# Substitutions in a nanobody against a DUF3630 protein

The target is a DUF3630 family protein from Thalassotalea, or possibly one domain of it. The site combines its N-terminal strand with a largely hydrophobic helical surface near its C-terminus.

Target sequence: MKLTQINSHTVRLDLANQWDQEQALSLSQEILGKLGEHQVIETIAGADRFDCRFRFAEQDFVLHFEHYSESCWIEADDEFNELGIAPLLPVLIKR

Starting nanobody: QVQLQESGGGLVQAGGSLRLSCAASGSLANALVIGWYRQAPGKEREQVAGIYAYVYTDYADSVKGRFTISRDNDTVYLQMNSLKPEDTAVYYCAAILTADTDSDDNDTYWGQGTQVTVSS

This is the structural model for those sequences.
């Protein structure tokens, strides 16, 4: 999957294949599996959305899926956190 | 497009210090990574230090506590202290604008490199 920084708190994920709402859970597990050690806090599934709140490196994030736009992104869950999405990047970006 | 130019390399005695600079002709504001890399003769290129998402710094174990990466807008610095002969290499500045998690085929811009030589 391809990563693009939108801003300090948001990274867009471009998945290689089209996906549907039924795949959101398995895709979320695959994506979060790339982070190694993490803790899933909450999962919210709707008709056209899937949101997975997780903790990584003692910080909270939300993995978002939106079906109509085929959008997938990770957002840092605390607007006052100066690190934003940065701690995710060393683990996700191949050296 | 982004163009990068390194400066500040040279010859230094072991235990000495150097400061490398990397000037960008373009915006680095949305770069995923801005980093310093090095390649010694007969070795593969390795990341020495990186700034992720403009704020998060990370270092190779071999340079932790000796090297400091910093930035001032579109200029990135590497302060190298307590230099060792093992640090002898060509040092490169690079910016990764988009990255693939499954390959090394990233949208990366490289500088030309600057030689650092540490004599014993």
């Amino acid at each position: 999957m391809k990563l693009t920084q939108i801003n300090s708190h948001t990274v867009r994920l471009d998945l290689a294949n089209q996906w549907d709402q039924e795949q959101a859970l398995s895709l979320s597990q695959e994506i979060l599996g790339k982070l190694g050690e993490h803790q899933v806090i909450e999962t919210i599934a709707g008709a056209d959305r899937f949101d997975c709140r997780f903790r990584f490196a003692e910080q909270d994030f939300v993995l978002h899926f939106e079906h109509y736009s085929e959008s997938c992104w990770i957002e840092a869950d605390d607007e006052f956190n100066e690190l934003g999405i940065a701690p995710l990047l060393p683990v996700l970006i191949k050296r | 497009q982004v163009q990068l130019q390194e400066s500040g390399g040279g010859l230094v005695q072991a235990g000495g210090s150097l400061r490398l600079s990397c000037a960008a002709s373009g915006s680095l504001a949305n770069a995923l990574v801005i980093g310093w890399y090095r390649q010694a003769p007969g070795k593969e290129r390795e990341q020495v230090a990186g700034i992720y998402a403009y704020v998060y710094t990370d270092y190779a174990d071999s340079v932790k506590g000796r090297f400091t990466i910093s930035r001032d807008n579109d200029t990135v610095y590497l302060q190298m202290n307590s230099l060792k002969p093992e640090d002898t290499a060509v040092y490169y500045c690079a910016a990764i604008l988009t990255a693939d998690t499954d390959s090394d085929d990233n949208d990366t811009y490289w500088g030309q490199g600057t030689q650092v030589t540490v004599s014993s």

Numbering is sequential along each chain, without an antibody numbering scheme. All structures and outcomes are computed, with binding judged from modelled complexes rather than measured.

Initially, the nanobody's CDR1 bridges strand and helix, CDR2 rests on the helix, and CDR3 makes backbone hydrogen bonds to the strand. Each mutant is built from and compared with the current lead, beginning with this design.

## Leu32Trp/Tyr52Gly/Tyr56Phe/Asp100Val

This mutant is predicted to be very harmful and has no reliable pose. In the current lead, CDR1's Leu32 packs against target Leu3, Gln5, Leu89 and Ile93, the CDR2 tyrosines cover the helix, and CDR3's Asp100 is peripheral. Tryptophan may crowd the first patch, while glycine strips packing from the second.

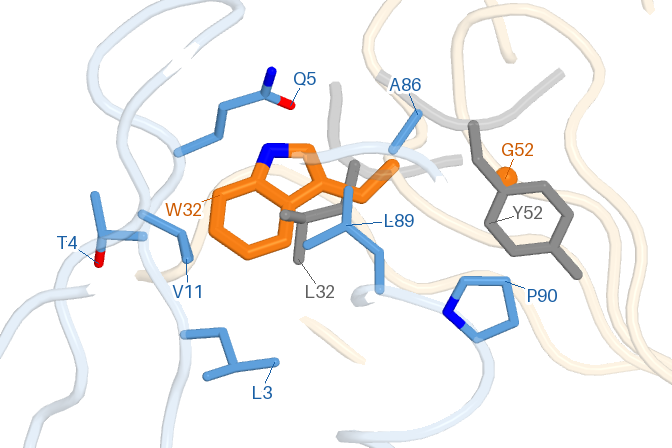
Leu32Trp and Tyr52Gly near target Leu3, Gln5, Leu89 and Pro90, with old side chains gray, new ones orange and target residues blue. These views use one predicted model apiece and draw its polar contacts as dashes; the text follows the consensus of the predictions, so the two can differ.

## Leu32Thr/Thr98Ala

The pair falls far behind in the prediction, with no dependable placement. Threonine offers less hydrophobic surface than Leu32, and alanine shortens CDR3's Thr98, which touches target Thr4. Either change could weaken the fit.

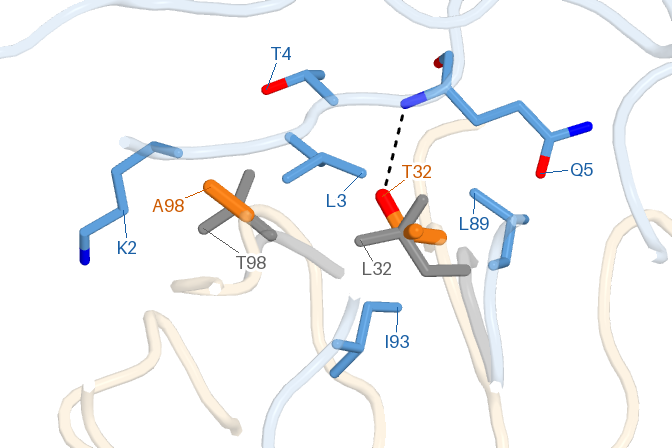
Leu32Thr and Thr98Ala beside target Leu3, Thr4, Gln5 and Leu89.

## Ala31Val/Tyr56Val

This mutant outperforms the starting design in silico and becomes the current lead. CDR1 position 31 still only grazes target Gln5. Val56 keeps the tyrosine's contact with target Ala86, trading Leu83 and Pro90 for Pro87. The binder's Asn30 gains a hydrogen bond to the target's Ile6 backbone, so the benefit may come from resettled loops.

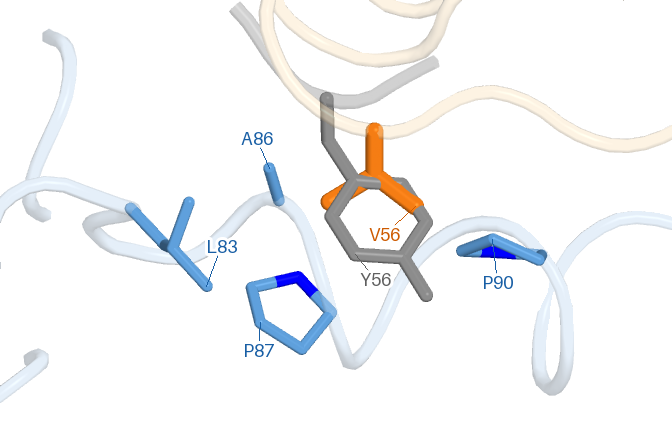
Tyr56Val beside target Leu83, Ala86, Pro87 and Pro90.

## Val56Tyr/Ala99Val

These substitutions are predicted to do considerable harm. The restored tyrosine reaches target Pro90 again, and CDR3's Val99 keeps alanine's backbone bond to target Leu3 and packing against Ile93. However, the binder's Leu32 loses target Ile93, hinting that the branched valine displaces a neighbour.

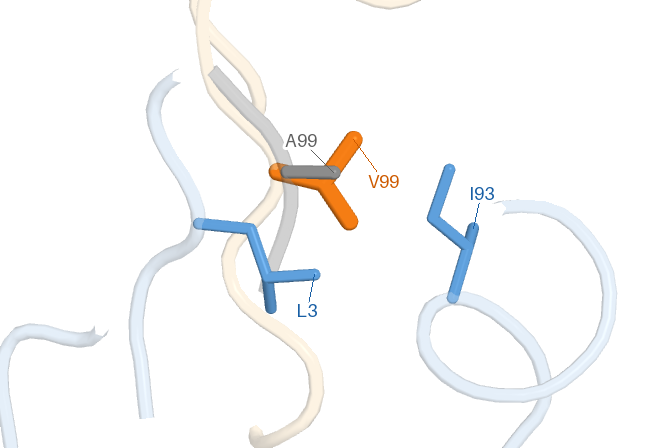
Ala99Val with target Leu3 and Ile93.

## Asp100Tyr/Thr101Ser

The mutant underperforms badly in silico and finds no trustworthy pose. In the current lead's CDR3, Asp100 lies against target Lys2, and Thr101 against Met1, Leu3 and Leu92. Serine lacks a methyl group suited to that hydrophobic patch, although the bulky tyrosine could equally be responsible.

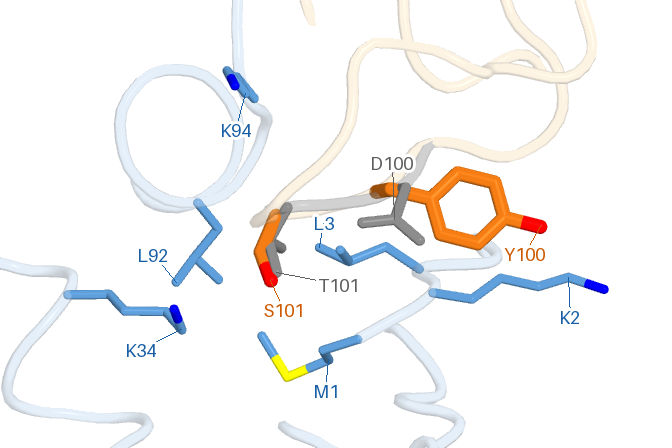
Thr101Ser and Asp100Tyr near target Met1, Lys2, Leu3 and Leu92.

## Val33Ile/Thr98Ser/Ala99Leu/Thr101Val

This combination comes out far behind in the prediction. Ser98 adds target Thr4 to its Lys2 contact, while CDR1's Ile33 and CDR3's Leu99 and Val101 all meet target Ile93, possibly crowding it. Val101 leaves target Leu3 and Leu92, and the binder's Asp102 loses its salt bridge to target Lys34.

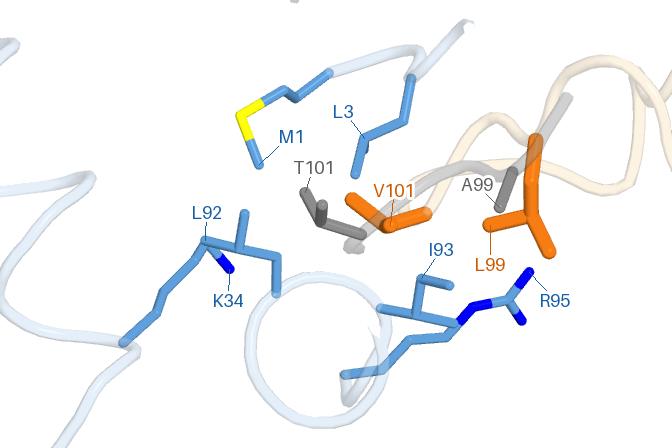
Thr101Val and Ala99Leu among target Met1, Leu3, Lys34 and Ile93.

## Val31Tyr/Thr101Gln

Together these are predicted to be harmful. Tyr31 remains marginal. Gln101 keeps threonine's packing, reaches target Lys34 and hydrogen-bonds to the Leu92 backbone. Those gains may not repay the loss of the binder's Asn30 hydrogen bond and Asp102 salt bridge.

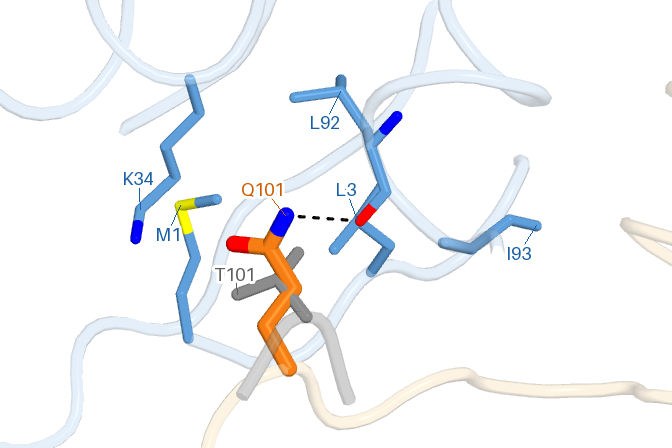
Thr101Gln with target Met1, Leu3, Lys34 and Leu92.

## Asn30Ile/Ala53Thr/Thr98Ala/Ala99Lys

In silico, this mutant underperforms severely, leaving its pose uncertain. Isoleucine cannot make Asn30's side-chain hydrogen bond, and lysine brings bulk and charge where Ala99 meets target Ile93. The packing of CDR2's Ala53 on target Ala86 and Thr98 on target Lys2 may also suffer.

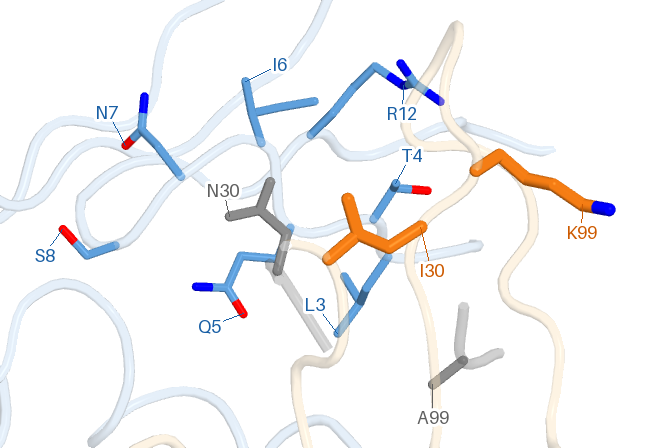
Asn30Ile and Ala99Lys, laid onto the current lead's pose, near target Leu3, Gln5 and Ile6.

## Thr98Arg/Asp100Gln

The prediction puts this pair far behind, without a credible pose. Both original residues touch target Lys2. Adding a positive charge and removing a negative one beside that lysine is plausibly unfavorable.

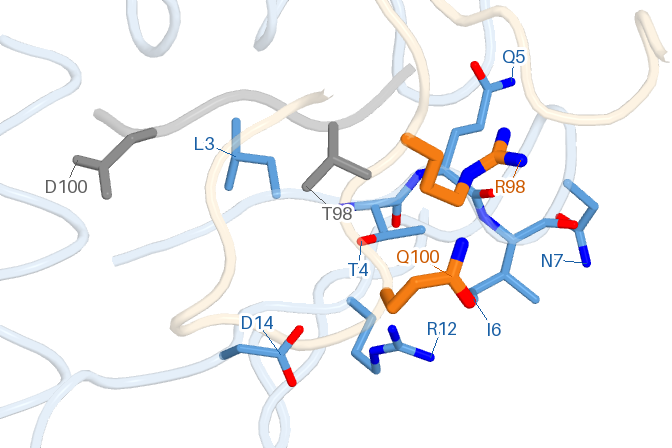
Thr98Arg and Asp100Gln, superimposed on the current lead's pose, near target Thr4, Gln5 and Arg12.

## Leu32Val/Ser103Ile

These changes are predicted to be strongly harmful, and the binder has no clear placement. CDR3's Ser103 only brushes target Lys94, so suspicion falls on Leu32: valine may be too short to span strand and helix.

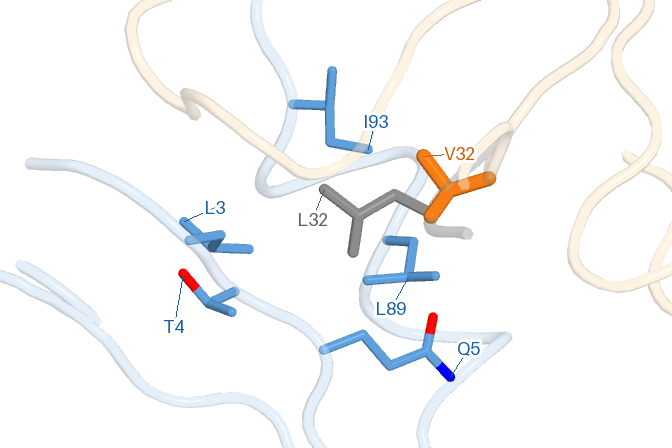
Leu32Val facing target Leu3, Gln5, Leu89 and Ile93.

## Tyr52Trp/Asp58Ser/Thr98Ser/Thr101Asn

This mutant trails far behind in the prediction and yields no reliable complex. Serine removes the charge pairing CDR2's Asp58 with target Arg95, tryptophan enlarges a ring already against the helix, and asparagine makes position 101 more polar. Their effects cannot be separated from that of Thr98Ser.

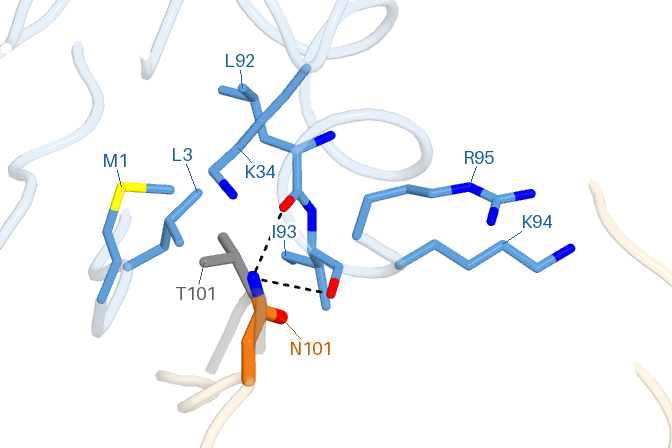
Thr101Asn near target Met1, Leu3, Lys34 and Leu92.

## Ala53Gly/Thr101Val

The pair is predicted to be very helpful and becomes the current lead. Gly53 largely withdraws from target Ala86. Val101 keeps the backbone pairing with target Met1, gives up threonine's additional hydrogen bond and Leu92 contact, and packs against Met1, Leu3 and Lys34. Binder Val33, Gln47 and Ile96 now reach target Arg95.

A nonpolar valine plausibly suits its patch, but it also appeared in an unsuccessful mutant, so its companions evidently matter and glycine may share the credit.

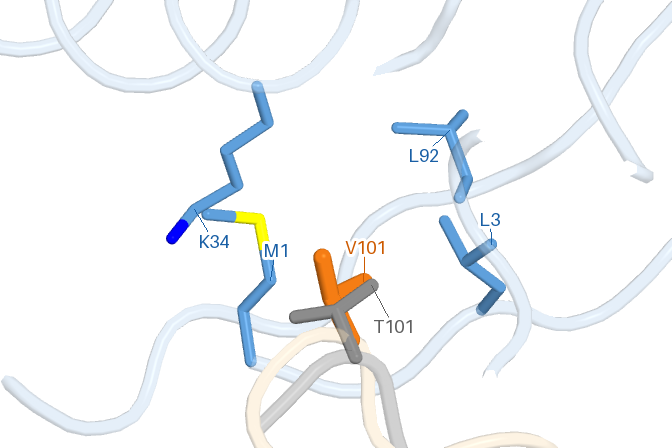
Thr101Val against target Met1, Leu3, Lys34 and Leu92.

## Asn30His/Val31Ala

This mutant is predicted to be harmless but no better, so the current lead stays. Histidine preserves asparagine's hydrogen bond to the target's Ile6 backbone and adds one to the Gln5 backbone. Position 31 hardly touches the target with either side chain.

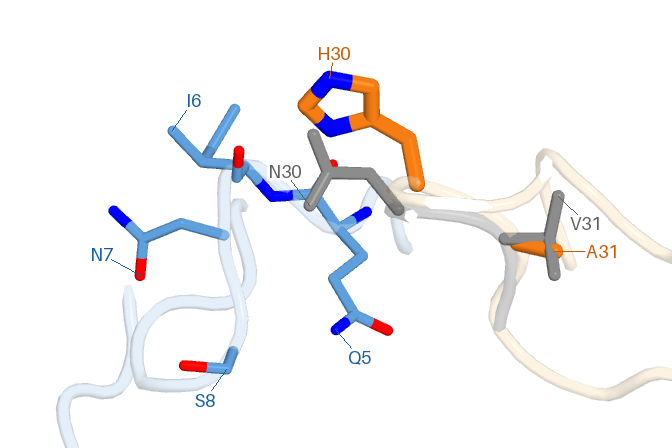
Asn30His and Val31Ala beside target Gln5 and Ile6.

## Val33Ile/Gly53Ser/Ala99Leu/Ser103Thr

The combination underperforms by a wide margin in silico. Ser53 gains a hydrogen bond to target Gln5, while Thr103 makes no steady contact. Ile33 shifts from target Arg95 to Ile93, which Leu99 also touches, and the binder's Asp58 loses its salt bridge. Crowding around target Ile93 is again a possible cause.

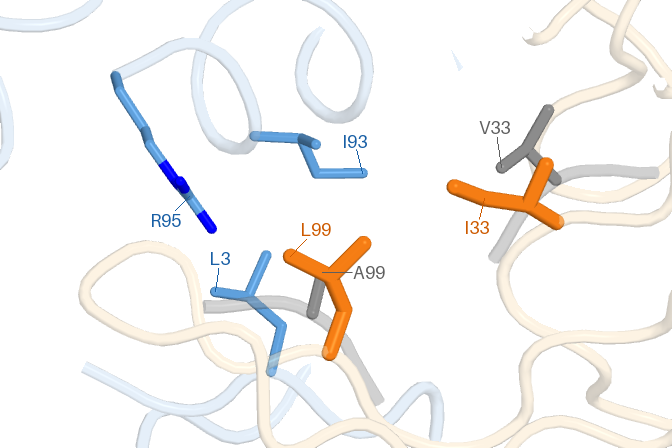
Ala99Leu and Val33Ile with target Leu3, Ile93 and Arg95.

## Val33Asn/Ile34Val/Asp58Glu/Asp104Gly

This mutant comes out ahead in the prediction and is carried forward. The longer Glu58 preserves the salt bridge to target Arg95, while Asn33 loosens its contact there. CDR1's Val34 stays off the interface and CDR3's Gly104 remains peripheral. The binder's Asp102 gains a backbone hydrogen bond to target Lys94, perhaps through glycine's flexibility, but the contacts single out no substitution.

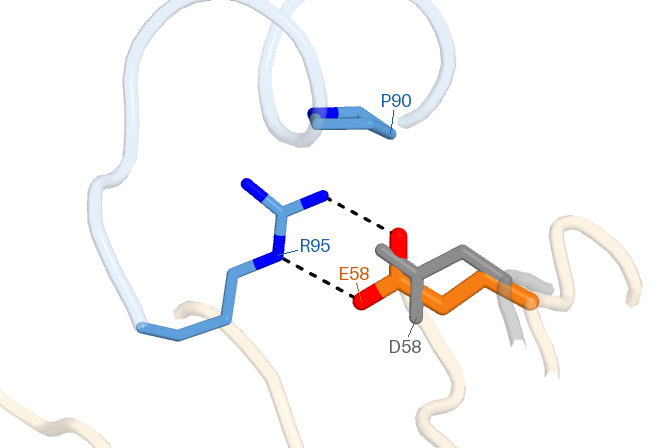
Asp58Glu near target Pro90 and Arg95.

## Tyr52Phe/Asp102Leu

These substitutions underperform the current lead in silico. Phenylalanine still covers target Leu89 and Pro90 but loses Ala86 and tyrosine's hydrogen bond to Arg95. Leu102 merely packs on target Met1, giving up aspartate's hydrogen bonds and its salt bridge to Lys34. Either polar loss could account for the decline.

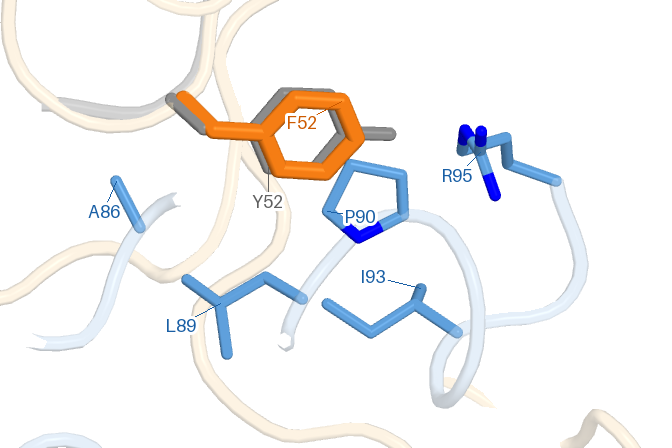
Tyr52Phe among target Ala86, Leu89, Pro90 and Arg95.

## Asn33Asp/Tyr52Leu/Leu97Met/Gly104Glu

The predicted harm here is large. Asp33 gains a salt bridge to target Arg95, Glu104 packs on target Lys94, and CDR3's Met97 stays marginal. Yet Leu52 loses tyrosine's hydrogen bond and its contact with target Ala86, while the binder's Leu32 leaves target Leu89. The new charge pair apparently cannot compensate.

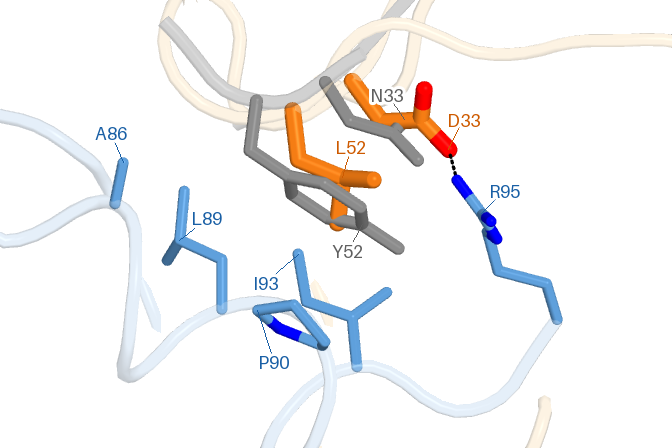
Tyr52Leu and Asn33Asp near target Leu89, Pro90 and Arg95.

## Thr98Ser/Asp102Glu

This mutant comes out about level in the prediction and is not adopted. Ser98 still touches target Lys2. Glu102 retains aspartate's hydrogen bonds and salt bridge, although it approaches the like-charged target Glu30.

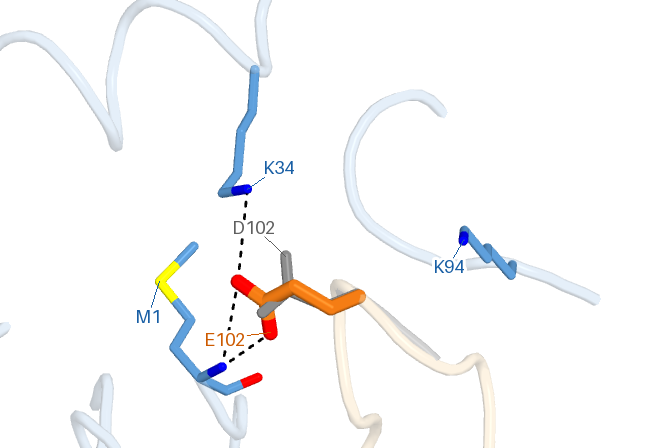
Asp102Glu with target Met1, Lys34 and Lys94.

## What the predictions favor

The best design carries Ala31Val/Val33Asn/Ile34Val/Ala53Gly/Tyr56Val/Asp58Glu/Thr101Val/Asp104Gly. It comes out far ahead of the start in the prediction, with a confidently modelled interface.

Final nanobody: QVQLQESGGGLVQAGGSLRLSCAASGSLANVLNVGWYRQAPGKEREQVAGIYGYVVTEYADSVKGRFTISRDNDTVYLQMNSLKPEDTAVYYCAAILTADVDSGDNDTYWGQGTQVTVSS

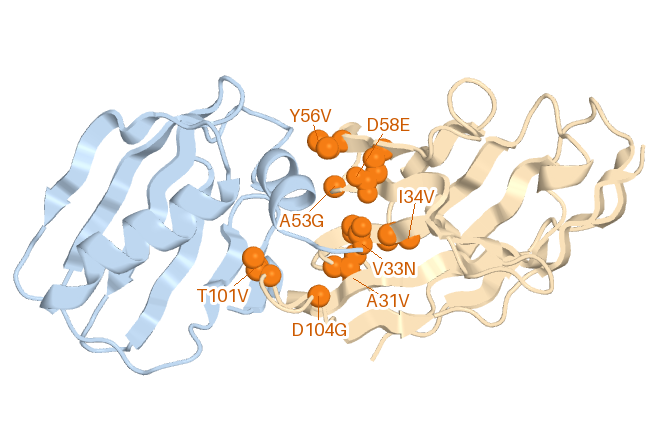
The final complex, with the target pale blue, the binder pale orange and side chains that differ from the start as orange spheres.

Because substitutions came in groups, individual preferences remain inferences. The predictions favor a closely fitted hydrophobic centre: binder Leu32 between strand and helix, a small Ala99 against target Ile93, and Val101 against target Met1 and Leu3, with the CDR3 backbone pairing along the strand. Along the target's helix, they favor Tyr52, whose ring packs while its hydroxyl reaches target Arg95, accompanied by compact Gly53 and Val56.

At the rim, they favor acidic residues at binder positions 58 and 102, facing target Arg95 and Lys34, and a hydrogen-bonding side chain at position 30 for the target's Ile6 backbone. Changes to avoid are replacing binder Leu32 or Tyr52, enlarging Ala99, removing those acidic charges, and adding positive charge beside target Lys2.